Tuning a nanobody against a ubiquitin-like domain-containing protein

The target is a ubiquitin-like domain-containing protein, or possibly one domain of it: MSGENESGSPSAERNEAPAGGEHLNIKVTDNNNEVFFKIKRSTKLEKLMTAFCERQGKNVDSVRFLFEGQRVQKTDTPDSLEMTDGDTLEVHQEQVGGGSC

The starting binder is a nanobody (VHH): QVQLVESGGGLVQPGGSLRLSCAASGFTSKDYLDGWFRQDPGKEREFVAALGSDNSLSAYADSVKGRFTISRDNAKNTLYLQMNNPKPEDTAVYYCARADLYSGYGFSSANGYWGQGTQVTVSS

Here is the predicted structure of the unmutated complex.
């Protein structure tokens, strides 16, 4: 039958890579502390932001997170920002409460 | 309607092991963050570990890294904290918590949910 059976048969061609299954180690720093997170590439960074702020006793809405100088949105993922293992997020106090980017 | 119930606390000897469980019920969100916290009497609550839904993220406090492991059994909707090689300073009331990330708030917000706590005592 069709070539689709050939695609379905060869498990060795599952080099489609577990794009959503890979974890990265991300360092998060706020000038005084460094925390390492293990996070899937497809995970919304809101989870990391929340966990970091709870560790530091801060309200997640009181800070902003930067990746290479760019503000990280709650809906961003390591993939959407093209992060790699060992990348760093910087945490700064939220200056204006949002709206001016 | 939503509920978190801790269990598994108790007395353990230093160097032993203990596993805490936190059964979650009534939650409908698929995008959340679970956490374990602990509190000594008269002190502020201390972060222990966090685990994202579908194991999307994990983090540990420095004081427990390498000794404690956070995990979840999705079939049972139950969060675990495996405490290996506990020390006397790990003695505390342990709380589990869940933050529903659709609201954009953390554990401390009105949309954060907490269990009632389970006592862990590490003594020789």

The site spans a helix carrying target residues K47, L48, A51, E54 and R55, a strand running from V35 to K40, and two more residues, H23 in another strand and T43 in a loop. The binder's CDR2 hydrogen-bonds along the first strand, while CDR1 and CDR3 meet the helix. Numbering is sequential along each chain and follows no antibody scheme. Nothing here is measured: structures and binding effects are all computed predictions. Each candidate is made from the best design so far, the incumbent.

The first candidate is S58A, in CDR2, where the serine forms a main-chain hydrogen bond with the backbone of target K38. For this variant, we'd expect binding to be weaker than the incumbent's. It has no reliably modelled position on the target. Alanine has the same backbone groups, so that hydrogen bond doesn't explain the loss, though the serine hydroxyl may help shape the loop.

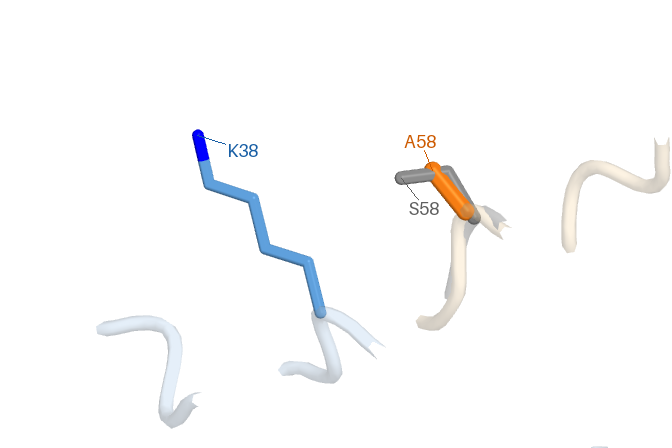
S58A laid onto the incumbent's pose beside target K38, with the old side chain in gray, the new one in orange and the target in blue. The close-ups each come from a single predicted structure, whose polar contacts are dashed; only those that persist from model to model count as bonds in the text.

Next come L33E, S56P and L101V. L33 in CDR1 rests on target T50 and A51, and L101 in CDR3 on target K47 and T50. S56 in CDR2 pairs with the backbone of target K40 and hydrogen-bonds to target T43 and K47. This variant is predicted to lose affinity, and no convincing complex emerges. Proline is a reasonable suspect, since it lacks an amide hydrogen and restricts the backbone, but the three effects can't be separated.

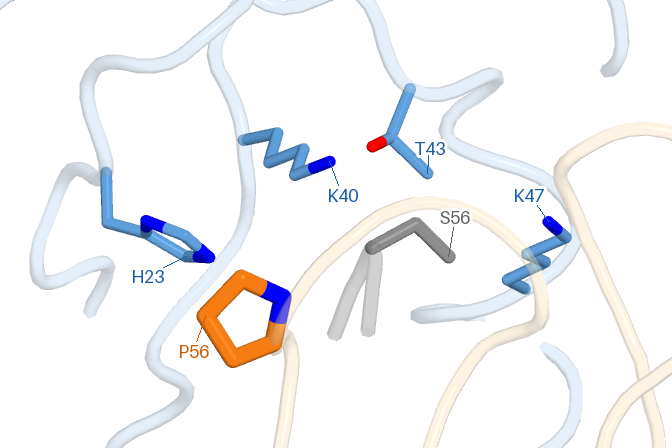
S56P laid onto the incumbent's pose, with target H23, K40, T43 and K47.

D31Q, S53Y and L57F all change neighbours of target K47. D31 in CDR1 forms a salt bridge with it and S53 in CDR2 a hydrogen bond, while L57, also in CDR2, nestles among target F37, I39, K47 and L48. Relative to the incumbent, the trio weakens the computed association, and the binding mode becomes uncertain. Removing a charge could be responsible, as could crowding from the added rings.

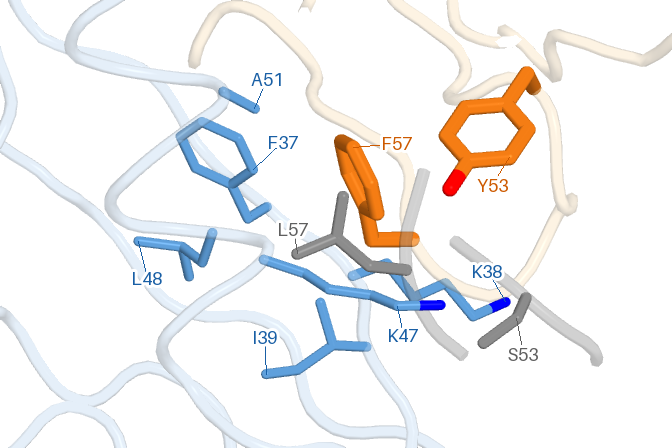
L57F and S53Y with target F37, K38, I39, K47, L48 and A51.

L57D changes only that leucine, which sits between the target's strand and helix. We'd expect weaker binding than the incumbent's, and the variant can't be placed with confidence. The likely reason is that target F37, I39 and L48 make a greasy patch, where a carboxylate would give up its water and replace little of leucine's packing.

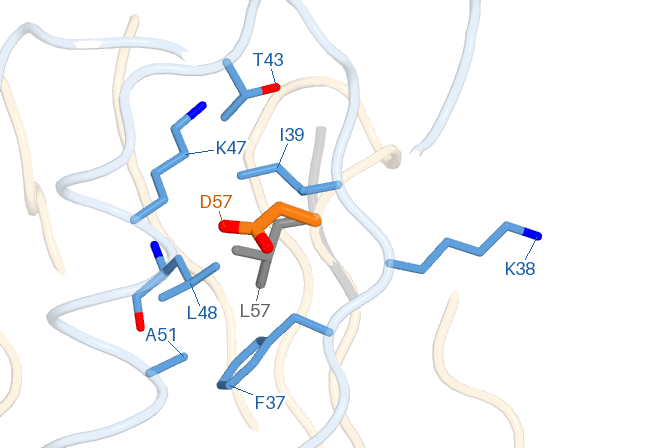
L57D overlaid on the incumbent's pose, among target residues including F37, I39, K47 and L48.

Another candidate combines D54Q, G106W and F107Y. D54 in CDR2 has a backbone hydrogen bond to target K40. In CDR3, G106 only grazes target T50 and E54, while F107 lies against E54 and has a backbone hydrogen bond to it. The variant loses modelled affinity. With no dependable structure, there is no telling which substitution does the damage.

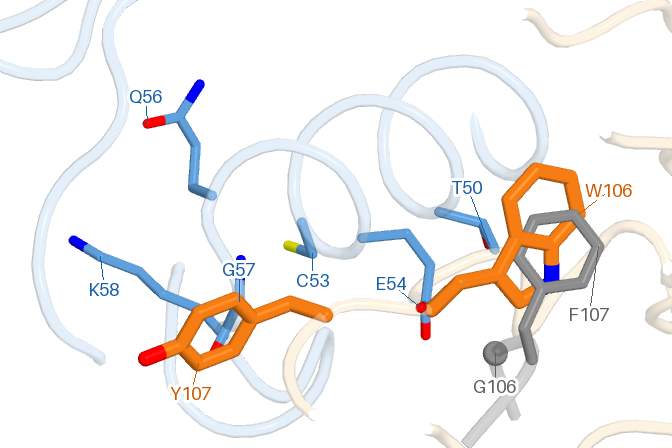
F107Y and G106W laid onto the incumbent's pose, with target T50, C53, E54, Q56, G57 and K58.

L101I swaps the CDR3 leucine touching target K47 and T50 for its isomer. This leaves the predicted association about where it is, so the incumbent stays. Isoleucine touches the same two residues, which suggests that this spot is indifferent to where the side chain branches.

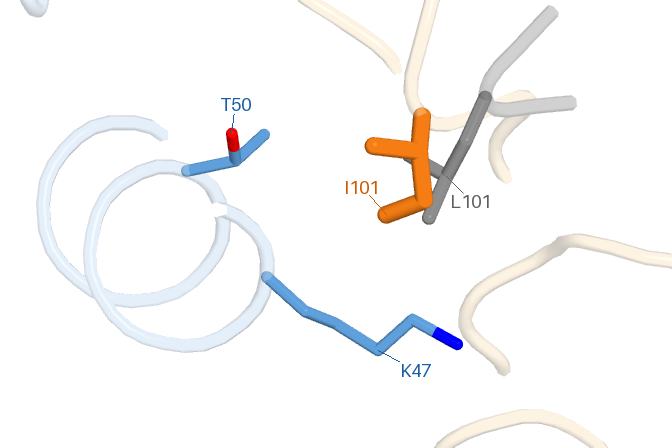
L101I with target K47 and T50, the earlier binder laid onto the new pose.

D31V, S58D and S108N replace the aspartate paired with target K47, the serine bonded to the backbone of target K38, and a CDR3 serine that just brushes target E54. Binding is expected to be weaker than the incumbent's, and no trustworthy new contacts can be read. Valine can't keep the salt bridge, and aspartate may disturb the CDR2 backbone, but neither change is isolated here.

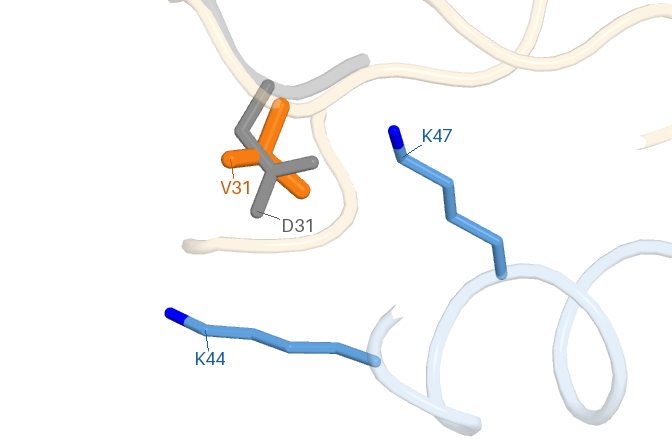
D31V overlaid on the incumbent's pose, near target K44 and K47.

Then come S56N, L57F and F107W. The serine lies along target K40, T43 and K47, the leucine occupies the hydrophobic patch, and the phenylalanine leans on target E54. The binder is computed to lose affinity, with no clear docking position. All three side chains grow, so crowding is plausible, though its source is unresolved.

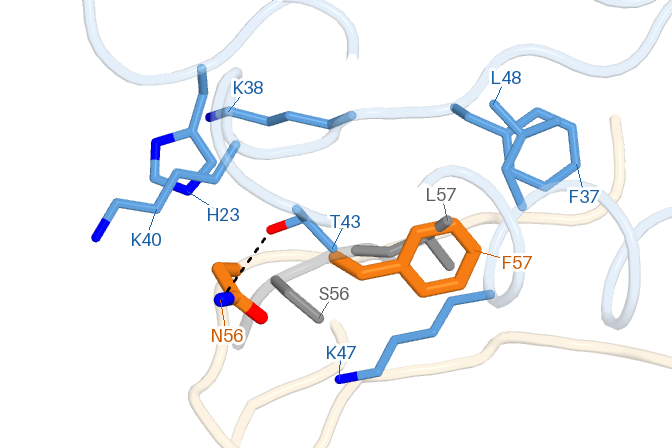
L57F and S56N with target H23, F37, K38, K40, T43, K47 and L48.

D54S shortens and neutralizes the CDR2 residue that has a backbone hydrogen bond to target K40. Relative to the incumbent, it weakens the predicted association and leaves the complex poorly defined. Serine could in principle keep a backbone bond, so the contacts don't account for this one.

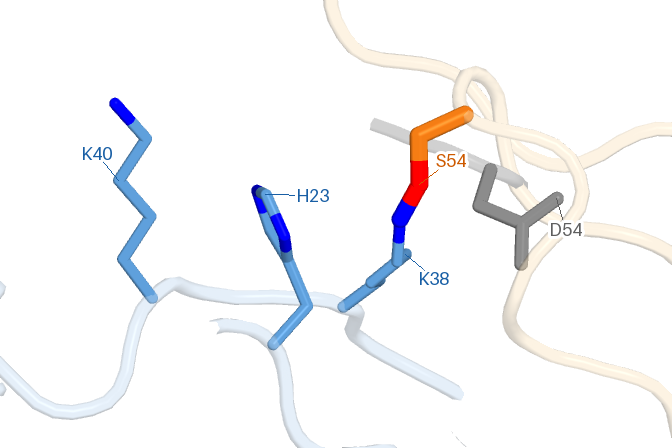
D54S with target H23, K38 and K40.

G52I puts a branched side chain on a CDR2 glycine that hardly reaches target K47. For this variant, we'd expect stronger binding, and it becomes the incumbent. I52 now rests against K47 and the binder shifts. Target K47 loses its salt bridge to binder D31, its hydrogen bond to binder S56 and its packing with binder L101. Presumably, filling the space beside the lysine with hydrocarbon, and perhaps stiffening the loop, is worth more than those contacts.

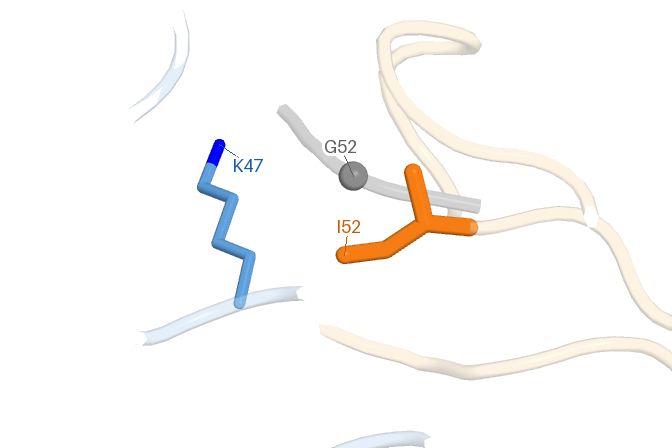
G52I beside target K47.

On the G52I background, the next candidate carries L57E, S103Y and Y105V. L57 still sits among target F37, I39, K47 and L48, whereas the two CDR3 residues only skim target E54. The variant suffers a large loss of predicted affinity and has no credible bound arrangement. The CDR3 substitutions may contribute, but the result echoes L57D, with another acid aimed at a hydrophobic patch.

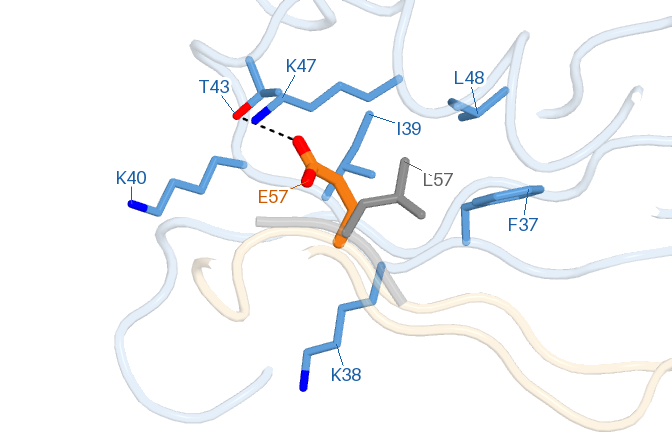
L57E among target residues including F37, I39, K47 and L48.

L33V, S56K and A59G follow. In the incumbent, L33 touches target A51, S56 pairs with the backbone of target K40 and lies against K40 and T43, and A59 in CDR2 meets target F37. Together the substitutions greatly weaken the modelled association, and the binder's placement is uncertain. Two of them trim nonpolar side chains at the interface and the other brings a long cation close to target K40, so any could be costly.

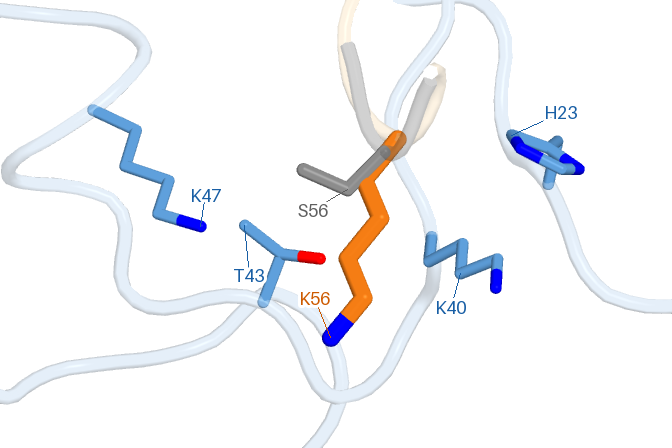
S56K laid onto the incumbent's pose, with target H23, K40, T43 and K47.

Now take L33K, D54L and G106L. L33 touches target A51, D54 forms a salt bridge with target K47 in the current pose, and G106 makes only glancing contact with target E54. We'd expect binding to be stronger than the incumbent's, and all three substitutions carry forward. Binder K33 forms a salt bridge with target E54, L106 lies against that same glutamate, and L54 has no consistent partner. The binder shifts again, bringing I52 onto target F37 and A51 and restoring a backbone hydrogen bond from binder N55 to target H23. The new grip on the helix plausibly outweighs the lost salt bridge, though no single substitution can take the credit.

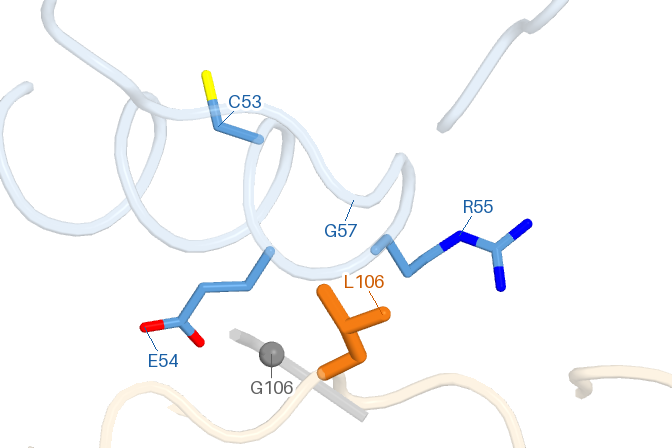
G106L with target C53, E54, R55 and G57.

S58A comes up again on this new background, where the serine still pairs with the backbone of target K38. The variant's predicted affinity drops sharply, and it can't be docked reliably. The contacts again offer no explanation, but losses on two backgrounds suggest that the serine side chain has a structural role.

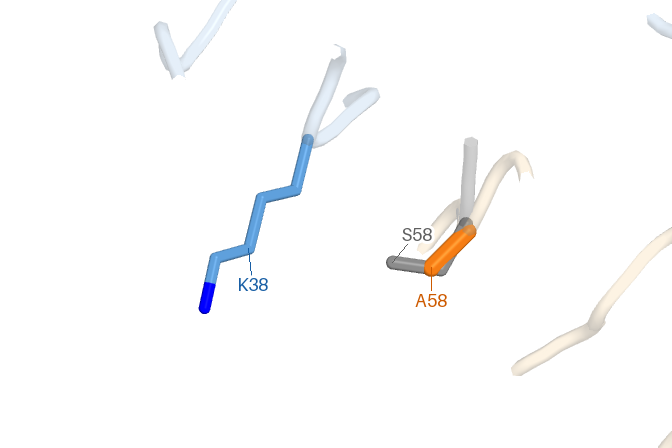
S58A overlaid on the current incumbent's pose, beside target K38.

K30S changes a CDR1 lysine that has no persistent contact with the target. Relative to the incumbent, the computed association is essentially unaltered, and the substitution isn't kept. Serine finds no steady partner either, as fits a position outside the interface. Binder I52 loses its contact with target A51, apparently at little cost.

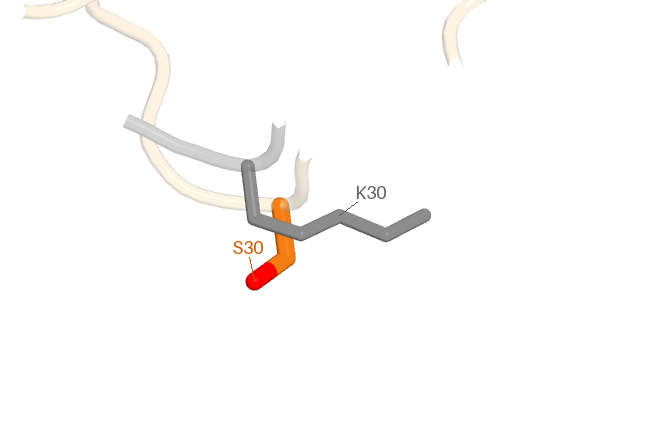
K30S, with no target residue close enough to be drawn.

L106W enlarges the CDR3 leucine that lies against target E54. For this variant, we'd expect binding to be stronger than the incumbent's, and it takes over. The tryptophan covers target A51, E54 and R55, probably because its broad ring can span a turn of the helix. The same residue was part of the losing candidate with D54Q and F107Y, which shows how companions or background can hide a useful substitution.

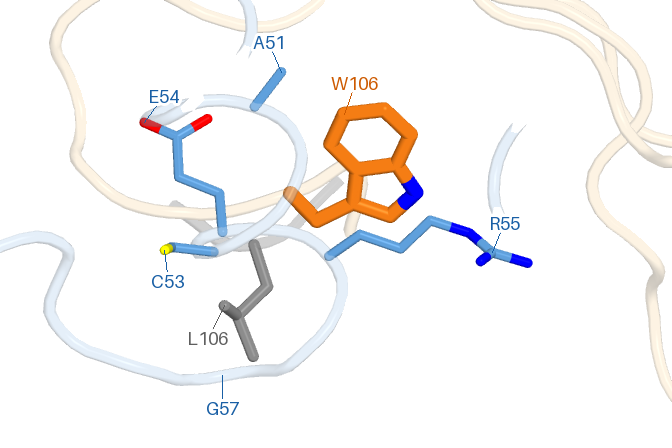
L106W with target A51, C53, E54, R55 and G57.

That makes the overall best design the starting nanobody plus L33K, G52I, D54L and G106W, and it is predicted to bind far better than the start: QVQLVESGGGLVQPGGSLRLSCAASGFTSKDYKDGWFRQDPGKEREFVAALISLNSLSAYADSVKGRFTISRDNAKNTLYLQMNNPKPEDTAVYYCARADLYSGYWFSSANGYWGQGTQVTVSS

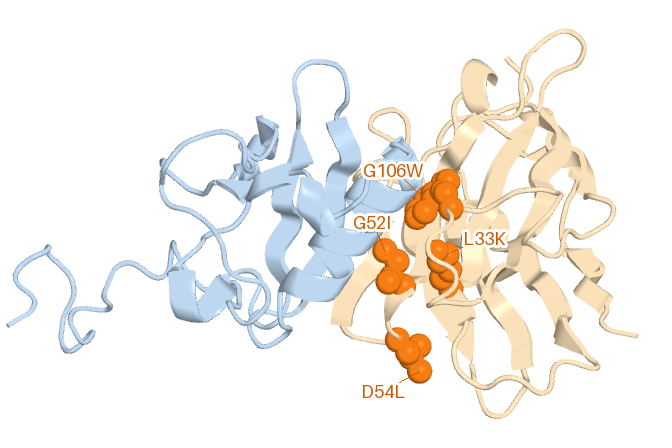
The whole final complex, with the target in pale blue, the binder in pale orange and the side chains that differ from the start as orange spheres.

What the predictions favor against this target is, first, a binder backbone laid along its strand. In the final model, binder S56, S58 and Y60 pair with the backbones of target K40, K38 and F36, and binder N55 bonds to target H23. Framework residues D62 and K65 also lean on target F36. Between strand and helix, the preference is for nonpolar side chains: leucine at binder position 57 against target F37, I39, K47 and L48, isoleucine at 52 against target F37 and A51, and the original alanine at 59 beside F37.

On the helix, the predictions favor a large aromatic at binder position 106, spanning target A51, E54 and R55, with framework F47 also against R55. A lysine at 33 pairs with target E54, although its benefit is never isolated. Binder position 30 tolerates serine, 101 tolerates isoleucine on the starting background, and a salt bridge to target K47 appears dispensable. The things to avoid are an acid at 57 and the loss of serine at 58. More tentatively, leave S56 alone and keep phenylalanine out of 57, since those changes appear only in combinations predicted to bind worse.